# Mutating a minibinder against a MarR-family regulator

The target is a DNA-binding transcriptional regulator of the MarR family from Mycobacteriaceae, or possibly one domain of it.

Target sequence: MSEQRAGIAELDERIPFLLAQLGSHISSDFQRRLAPIGADPRTYAVLVALASDDGQSQRQLSERLGIHRNAMVTVIDNLEQRGLAKRLPHPEDRRAVAVTLTAKARRLLPALHEQGRSIEDQITAPLSPKERATLRRLLQRVAAGAGLIPGVHPQLA

Starting binder, 67 residues: PRLSYDDPEDRALAQELMRRGRRAERKAERDGDLEAQRLAYALQTTLVDLFGSEGFLRADADYDAAQ

Co-folded model of the target and the binder:
Amino acid sequence: MSEQRAGIAELDERIPFLLAQLGSHISSDFQRRLAPIGADPRTYAVLVALASDDGQSQRQLSERLGIHRNAMVTVIDNLEQRGLAKRLPHPEDRRAVAVTLTAKARRLLPALHEQGRSIEDQITAPLSPKERATLRRLLQRVAAGAGLIPGVHPQLA
Amino acid sequence: PRLSYDDPEDRALAQELMRRGRRAERKAERDGDLEAQRLAYALQTTLVDLFGSEGFLRADADYDAAQ
């Protein structure tokens, strides 16, 4: 008597199906985890980028995150409305603005980082540390072979 | 989380960490003080580590409500 999985067995053997299935699950879970903090995947990406290198221009953020510039304006407007970012005069280019984190955003960074760690730990819980490292390397290799840019989420573009 | 915001002693600790974190935050903002900014971040990180994001958010909201 075989184990009954309701789905289609041939699809469950396909790496692209497994990745899509996991990607959908992770996306839903991450969105749910971010909502209490007042964030979503796009605003999260911008906040993390600014935490690493504050004062970037909208163009720099668009290029680095792969978010179209029109969408980036909307994301930054949203962050400003929530008191999480502000546009200030750029110190090196008077024609540009620097997008900077507010004190409120900096206060929320530990909670944001905890959500990133928590979802990784949850998803990889069945794996040993060695298996996690191997999975990470294999996924990065496959992504590079597909021409994907490290650290850029394609759905945010 | 290691501690619970529902427990009165734990909650008092969370509230103290938040108060100190917010004081350091105000000093960092007022004076451009990078050490105060690092202290604020460390205190908020400790709060999240002890109480999780949920407990942190409750402490943050309660602080704002008391102002």
């Amino acid at each position: 008597m075989s184990e009954q999985r309701a789905g289609i067995a041939e699809l469950d053997e396909r790496i692209p199906f497994l990745l899509a299935q996991l990607g959908s699950h992770i996306s839903s879970d991450f969105q749910r985890r971010l909502a209490p903090i007042g964030a979503d995947p796009r605003t999260y990406a911008v906040l993390v980028a600014l935490a690493s290198d504050d004062g970037q221009s909208q163009r720099q953020l668009s290029e680095r995150l792969g978010i179209h510039r029109n969408a980036m304006v909307t994301v930054i407007d949203n962050l400003e409305q929530r008191g999480l970012a502000k546009r200030l005069p750029h110190p090196e280019d008077r024609r540009a603005v620097a997008v900077t984190l507010t004190a409120k955003a900096r206060r929320l960074l530990p909670a944001l980082h905890e959500q990133g760690r928590s979802i990784e730990d949850q998803i990889t819980a069945p794996l040993s540390p060695k298996e996690r490292a191997t999975l990470r390397r294999l996924l990065q290799r496959v992504a590079a072979g597909a021409g994907l840019i490290p650290g850029v989420h394609p759905q945010l573009a | 989380p290691r501690l619970s915001y529902d427990d009165p002693e734990d909650r008092a600790l969370a509230q103290e960490l938040m108060r100190r974190g917010r004081r350091a935050e105000r000093k960092a903002e007022r004076d451009g003080d990078l050490e105060a900014q690092r202290l604020a971040y460390a205190l908020q990180t400790t709060l999240v580590d002890l109480f999780g994001s949920e407990g942190f958010l409750r402490a943050d909201a309660d602080y704002d409500a008391a102002q």

The site is helical, made up of the target's Pro36 and Ile37 and most of the stretch from Ala103 to Gln115. The binder faces it with three helices. Nothing here has been tested at the bench: every structure and every effect on binding is computed. Each variant is made from, and compared with, the best design so far, called the template.

## R22K and S53H

Binder Arg22 lies against target Arg107 despite their like charges. Binder Ser53 hydrogen-bonds to the target's Ala111 backbone, Glu114 and Gln115. How do lysine and histidine alter the interaction?

Result: The predicted interaction is greatly diminished, and no reliable complex emerges. Lysine keeps the charge, while histidine may be too bulky for serine's hydrogen bonds, but either could be responsible.

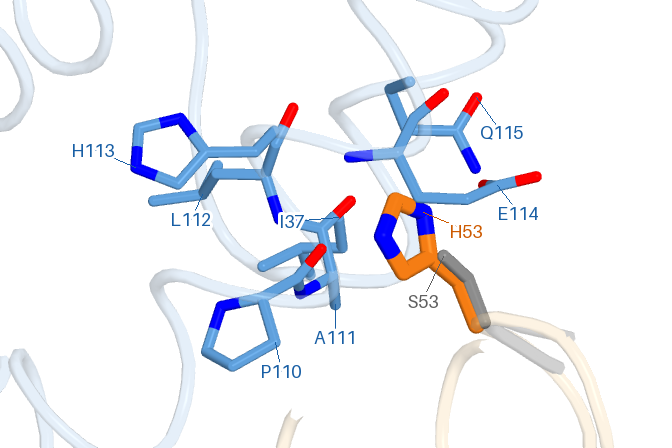
S53H overlaid on the template's pose near target Ala111, Glu114 and Gln115, with the old side chain gray, the new one orange and target residues blue. Throughout, dashed lines are the polar contacts of just the one model drawn; the text follows the consensus of the predictions, so the two can differ.

## R22M, Q37H, V48S and L57V

In the binder, Arg22 meets target Arg107, Gln37 grazes target Arg106, Val48 rests on target Pro110, Ala111 and Glu114, and Leu57 on target Pro36 and Ile37. Do these mutations raise binding?

Result: They don't; predicted binding falls sharply, leaving the binder's position uncertain. Serine and the shorter valine plausibly give up nonpolar contact, though no single mutation can be blamed.

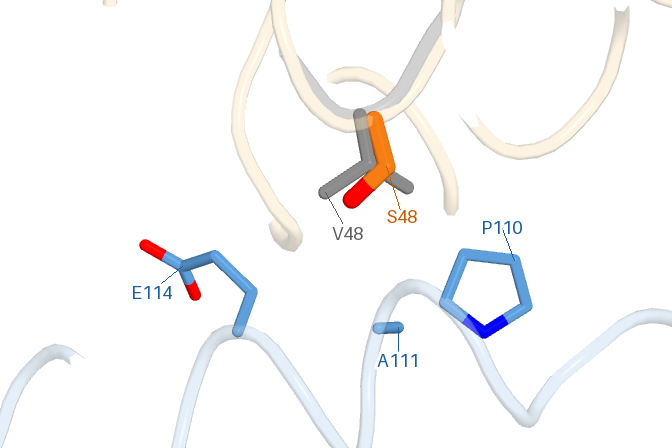
V48S overlaid on the template's pose beside target Pro110, Ala111 and Glu114.

## E25A and T45D

Binder Glu25 touches target Ala103 and forms a salt bridge with target Arg107. Binder Thr45 sits against target Pro110. Is this variant affinity-enhancing, affinity-reducing or neutral?

Result: Strongly affinity-reducing in the prediction, with no dependable docking. Alanine cannot make a salt bridge, and aspartate brings charge toward a nonpolar ring. Both could cost binding.

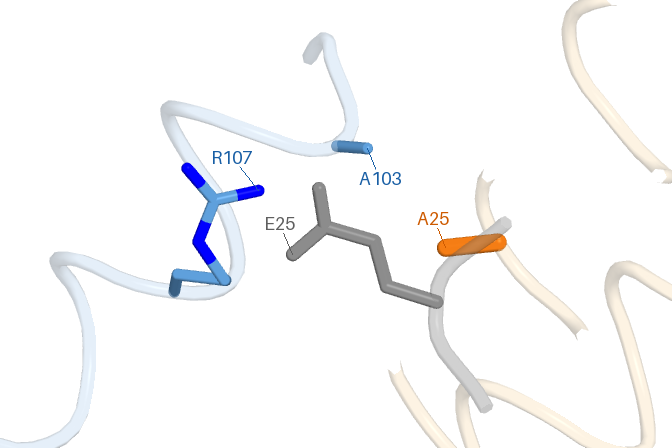
E25A with target Ala103 and Arg107.

## D60W

Binder Asp60, in the third helix, forms another salt bridge with target Arg107. Is a tryptophan variant worth synthesizing for tighter binding?

Result: No, it is predicted to bind far worse. This template may need a polar partner for the arginine, or may fail to seat the large ring. Without a trustworthy complex, there are no contacts to settle it.

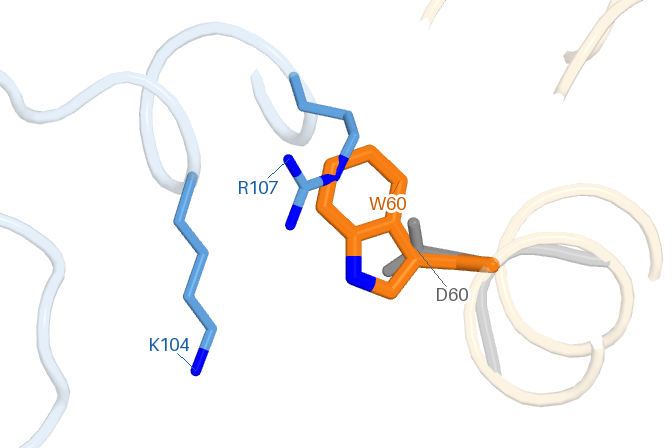
D60W overlaid on the template's pose near target Lys104 and Arg107.

## R22Q, E25L, Y41L and D60K

Binder Arg22, Glu25 and Asp60 all contact target Arg107, and binder Tyr41 leans on target Pro110. What is the verdict on replacing all four?

Result: Highly detrimental to predicted binding, and the binder finds no convincing placement. Both salt bridges become impossible and lysine adds a positive charge near the arginine, a plausible cause that these combined changes cannot prove.

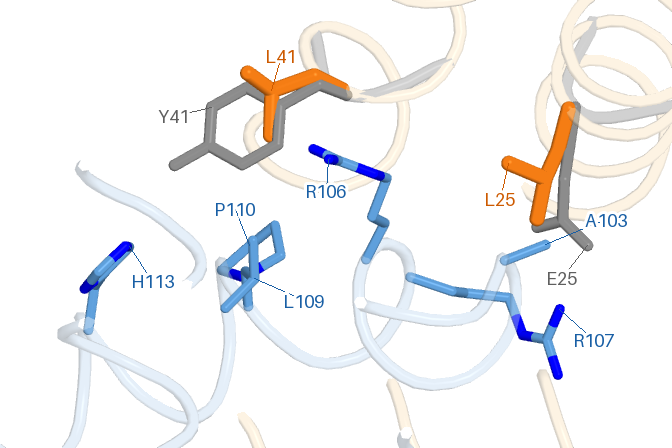
Y41L and E25L overlaid on the template's pose near target Ala103, Arg107 and Pro110.

## R22A, Y41K, S53A and F56L

Binder Arg22 and Phe56 press on target Arg107, with Phe56 also reaching target Ala111. Binder Tyr41 contacts target Pro110, and binder Ser53 supplies its hydrogen bonds. Which way does affinity shift?

Result: Steeply downward, by prediction, with no credible bound arrangement. Two aromatic rings and a hydroxyl disappear together, so the loss could come from packing, hydrogen bonding or both.

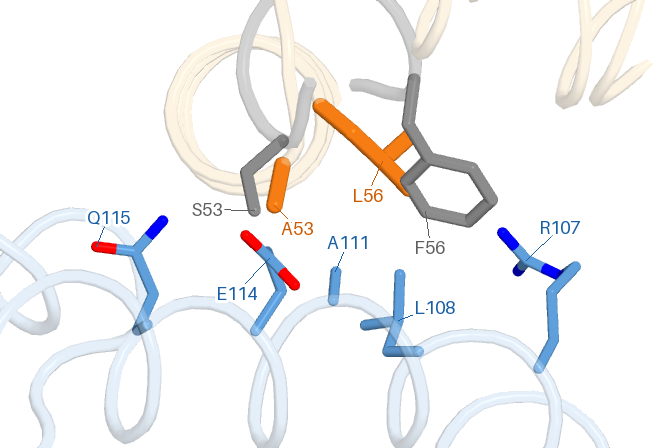
S53A and F56L with target Arg107, Ala111, Glu114 and Gln115.

## R22Y and S53M

Binder Arg22 neighbors target Arg107, and binder Ser53 bonds to target Ala111, Glu114 and Gln115. How do tyrosine and methionine alter the interaction?

Result: The modelled interaction is much diminished, and the complex is poorly defined. Methionine is long and lacks a hydroxyl, which may matter here. However, every Ser53 mutation so far has come with an Arg22 mutation, so their effects remain tangled.

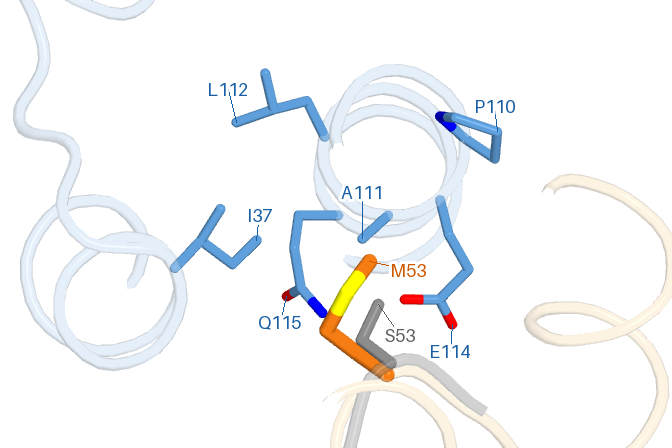
S53M overlaid on the template's pose near target Ala111, Glu114 and Gln115.

## Q44W

Binder Gln44, in the second helix, lies against target Arg107. Does tryptophan raise binding?

Result: It does, in the prediction, and this variant becomes the template. Trp44 contacts both Arg107 and Pro110 of the target. Binder Tyr41 gains contact with target Leu109, and binder Ser53 now nestles against target Ala111, while binder Phe56 loses that alanine. The broad indole ring probably suits this spot because both arginine and proline pack well against aromatic faces.

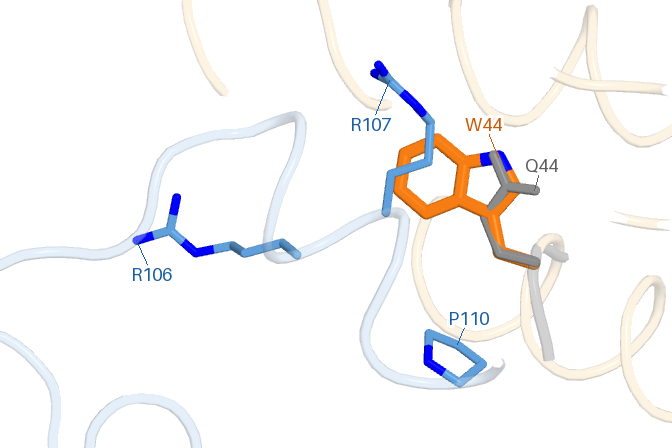
Q44W with target Arg106, Arg107 and Pro110.

## G52A

Binder Gly52, in the loop before the third helix, only brushes target Glu114. Is alanine affinity-enhancing, affinity-reducing or neutral?

Result: Predicted to be strongly affinity-reducing, with no reliable complex. So faint a contact does not explain this. Glycine allows backbone angles that other residues resist, and the loop may need them to position the neighboring Ser53.

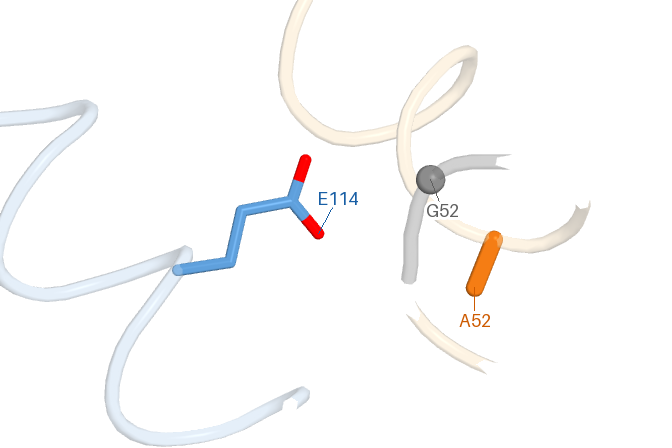
G52A overlaid on the template's pose beside target Glu114.

## D10E and D60N

Binder Asp10, in the first helix, has no lasting target contact, while binder Asp60 pairs with the charge of target Arg107. Is this variant worth synthesizing?

Result: Yes, it is predicted to bind better, and both mutations enter the template. Glu10 stays out of contact, and Asn60 hydrogen-bonds to target Arg107. A negative charge at position 60 thus appears dispensable here, but the contacts do not explain the gain or assign it to either mutation.

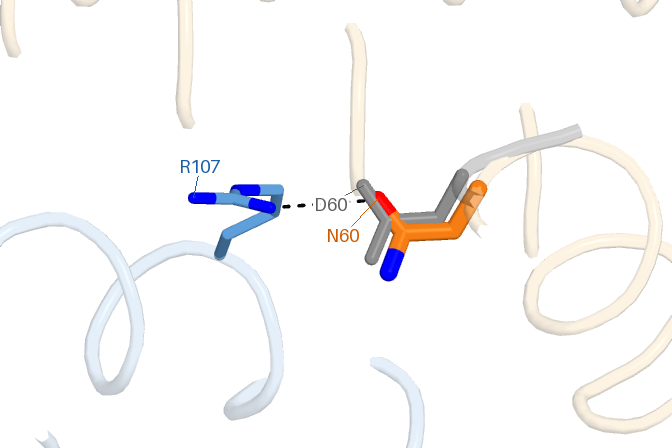
D60N beside target Arg107.

## Q37M

Binder Gln37, in the second helix, now rests against target Arg106. What is the verdict on methionine?

Result: Detrimental; predicted binding is weaker, and the template keeps glutamine. Met37 only skims the arginine. The reduced contact may account for the loss, and a polar amide may be a better neighbor for that charged side chain.

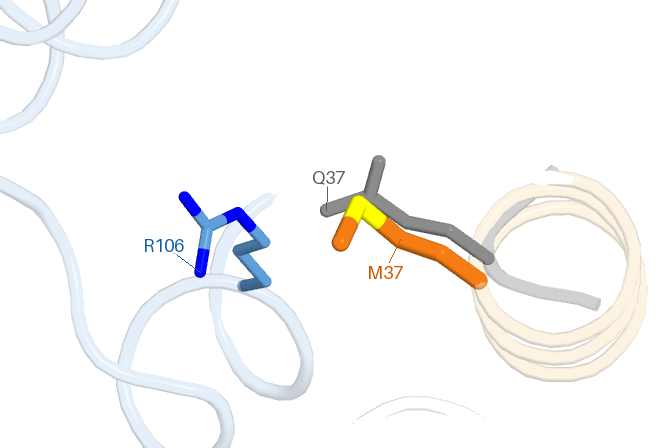
Q37M beside target Arg106.

## Q37F and S53A

Binder Gln37 contacts target Arg106. Binder Ser53 sits against target Ala111 and hydrogen-bonds to its backbone and to target Gln115. Which way do these mutations move affinity?

Result: Downward; predicted affinity drops a long way. Phe37 holds no steady target contact, and Ala53 still touches target Ala111 but makes neither hydrogen bond. This suggests that serine's hydroxyl matters, although the lost Arg106 contact may contribute.

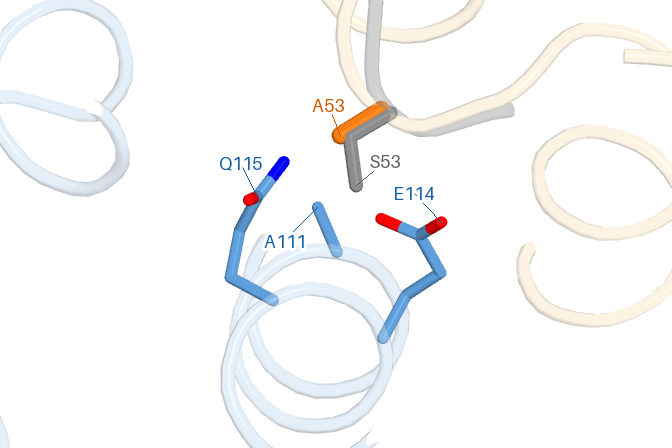
S53A with target Ala111, Glu114 and Gln115.

## F56R and N60I

Binder Phe56 lies on target Arg107, and binder Asn60 hydrogen-bonds to it. How do arginine and isoleucine alter the interaction?

Result: The computed interaction is severely diminished, and the binder cannot be placed with confidence. Arg56 would bring a like charge toward the target's arginine, while isoleucine cannot replace the side-chain hydrogen bond. Either may be costly.

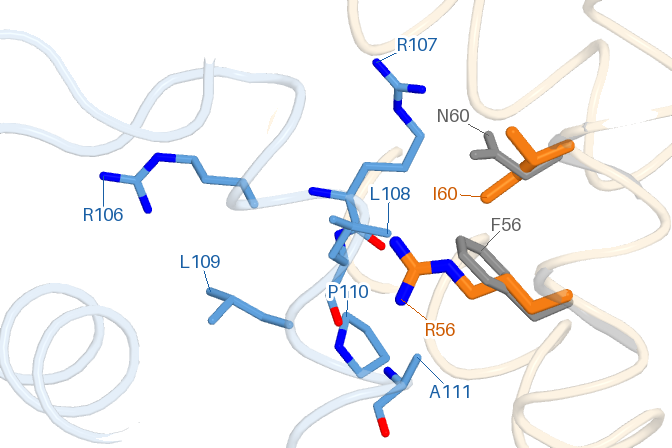
F56R and N60I overlaid on the template's pose along target Arg106 to Ala111.

## R26D

Binder Arg26, in the first helix, makes no consistent contact with the target. Does reversing its charge raise binding?

Result: It doesn't; predicted binding is about flat, and the template is unchanged. Asp26 also stays out of contact, which probably explains why so large a chemical change matters so little.

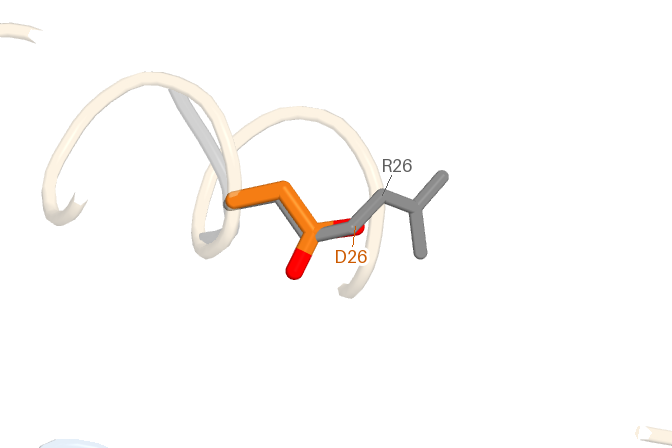
R26D, with no target residue near enough to be drawn.

## Q37M, L39E, F51Y and N60W

Binder Gln37 touches target Arg106, and binder Asn60 hydrogen-bonds to target Arg107. Binder Leu39 and Phe51 have no regular target contact. Is this variant affinity-enhancing, affinity-reducing or neutral?

Result: Affinity-enhancing, as modelled, and all four mutations join the template. Trp60 spreads across target Lys104, Arg107 and Leu108. Met37 only grazes target Arg106, and Glu39 and Tyr51 remain out of contact. Binder Phe56 regains target Ala111, while binder Leu57 loses target Pro36.

Tryptophan's wider packing is a plausible source of the gain, but it is not isolated. Notice that Q37M alone lowered predicted binding, and that Trp60 did badly in the starting design. The surrounding sequence, which now includes Trp44, seems to affect what a mutation does.

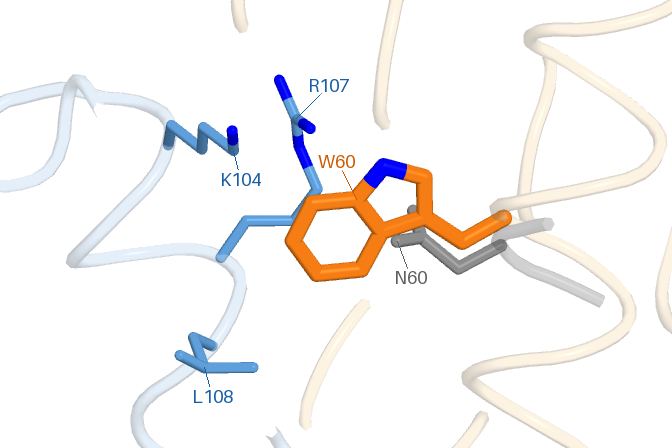
N60W with target Lys104, Arg107 and Leu108.

## G52V and S53A

Binder Gly52 lightly touches target Glu114. Binder Ser53 lies against target Ala111 and hydrogen-bonds to its backbone, Glu114 and Gln115. Is this variant worth synthesizing?

Result: No, it is expected to bind much worse, and no dependable complex forms. Branched valine may strain a loop that did not tolerate even alanine, while Ala53 removes the hydroxyl.

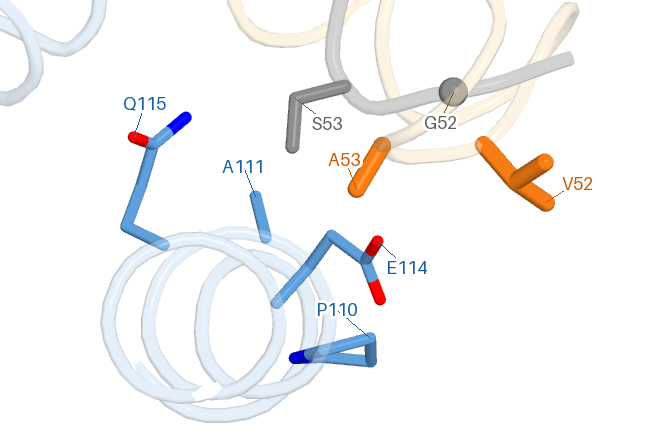
G52V and S53A with target Pro110, Ala111, Glu114 and Gln115.

## F56Y

Binder Phe56, in the third helix, is seated on target Arg107 and Ala111. What is the verdict on adding a hydroxyl to its ring?

Result: Highly detrimental to predicted binding. Tyr56 hydrogen-bonds to the backbone of target Arg107 and contacts target Pro110 instead of Ala111. Meanwhile, binder Arg22 loses its packing on target Arg107, and binder Glu25 and Glu29 lose target Ala103. Accommodating the hydroxyl may shift the binder and loosen its first helix from the target, costing more than the new bond returns.

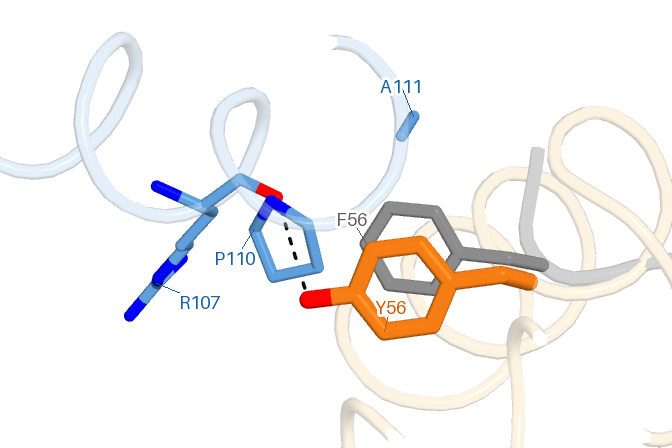
F56Y with target Arg107, Pro110 and Ala111.

## E25P

Binder Glu25, within the first helix, touches target Ala103 and forms a salt bridge with target Arg107. Which way does proline shift affinity?

Result: Far downward in the prediction, with no convincing bound structure. Proline removes the charge and lacks the backbone hydrogen a helix needs, so it may damage both contact and fold.

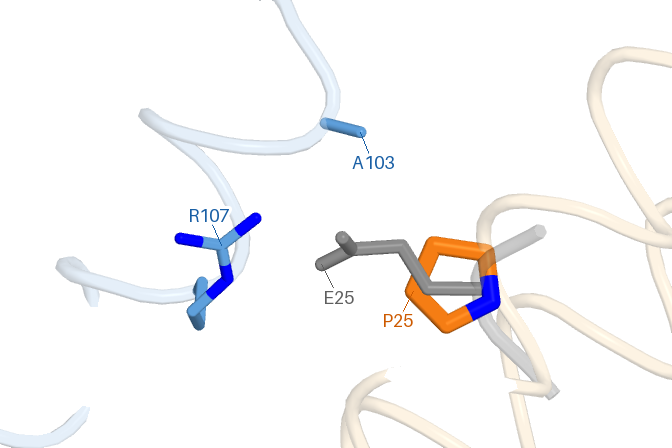
E25P overlaid on the template's pose near target Ala103 and Arg107.

## E25L, G52A, F56L and L57F

Binder Glu25 contacts target Ala103 and Arg107, and binder Gly52 brushes target Glu114. Binder Phe56 covers target Arg107 and Ala111, and binder Leu57 meets target Ile37. How do these mutations alter the interaction?

Result: The predicted interaction is greatly diminished, and the binder's placement is unresolved. G52A was very damaging alone in an earlier template and could suffice, so this says little about the other mutations.

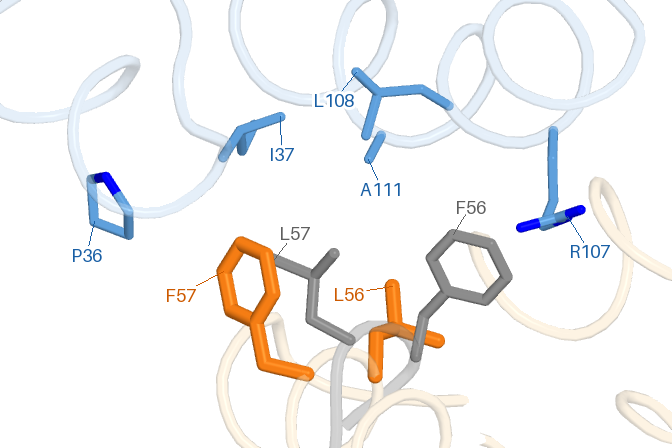
F56L and L57F overlaid on the template's pose near target Pro36, Ile37, Arg107 and Ala111.

## What this target wants from a binder

The best design is the template that emerged from Q37M, L39E, F51Y and N60W. Relative to the start, it carries D10E, Q37M, L39E, Q44W, F51Y and D60W. It is predicted to bind far better, with a confidently modelled interface.

Final binder: PRLSYDDPEERALAQELMRRGRRAERKAERDGDLEAMREAYALWTTLVDLYGSEGFLRAWADYDAAQ

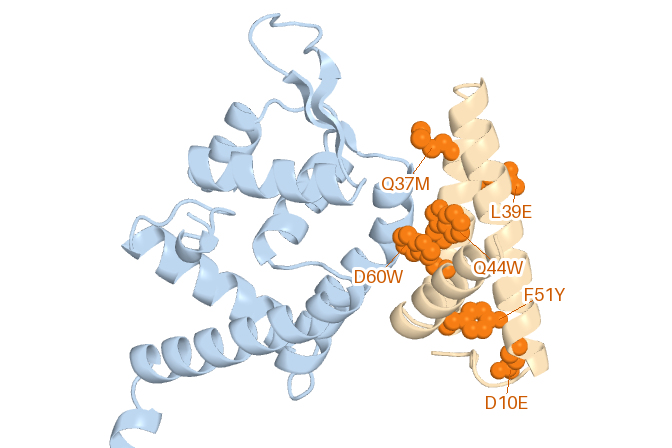
The whole final complex, with the target pale blue, the binder pale orange and side chains that differ from the start as orange spheres.

The predictions favor surrounding target Arg107 with aromatic rings and an acidic partner. Binder Trp44, which also covers target Pro110, is the only improvement traced to a single mutation. Phenylalanine is preferred at binder position 56, and Glu25 supplies the salt bridge. Tryptophan at 60 reaches target Lys104 and Leu108 as well, though it succeeded only alongside other changes. Binder Arg22 also sits here despite its charge; it was never changed alone, so its value is uncertain.

Toward target Ala111, Glu114 and Gln115, the predictions favor a small hydrogen-bonding serine at binder position 53, preceded by glycine. Every variant replacing Ser53 did much worse, though each carried other mutations. Binder Tyr41, Val48 and Leu57 add largely nonpolar packing on target Leu109, Pro110, Ala111 and Ile37, and binder Glu29 touches target Ala103.

The modelled outcomes argue against a side chain at binder position 52, a hydroxyl on the ring at 56, and proline or loss of the acid at 25. They also advise retesting a mutation whenever the template changes, since the same residue can appear in both a weaker and a stronger predicted binder.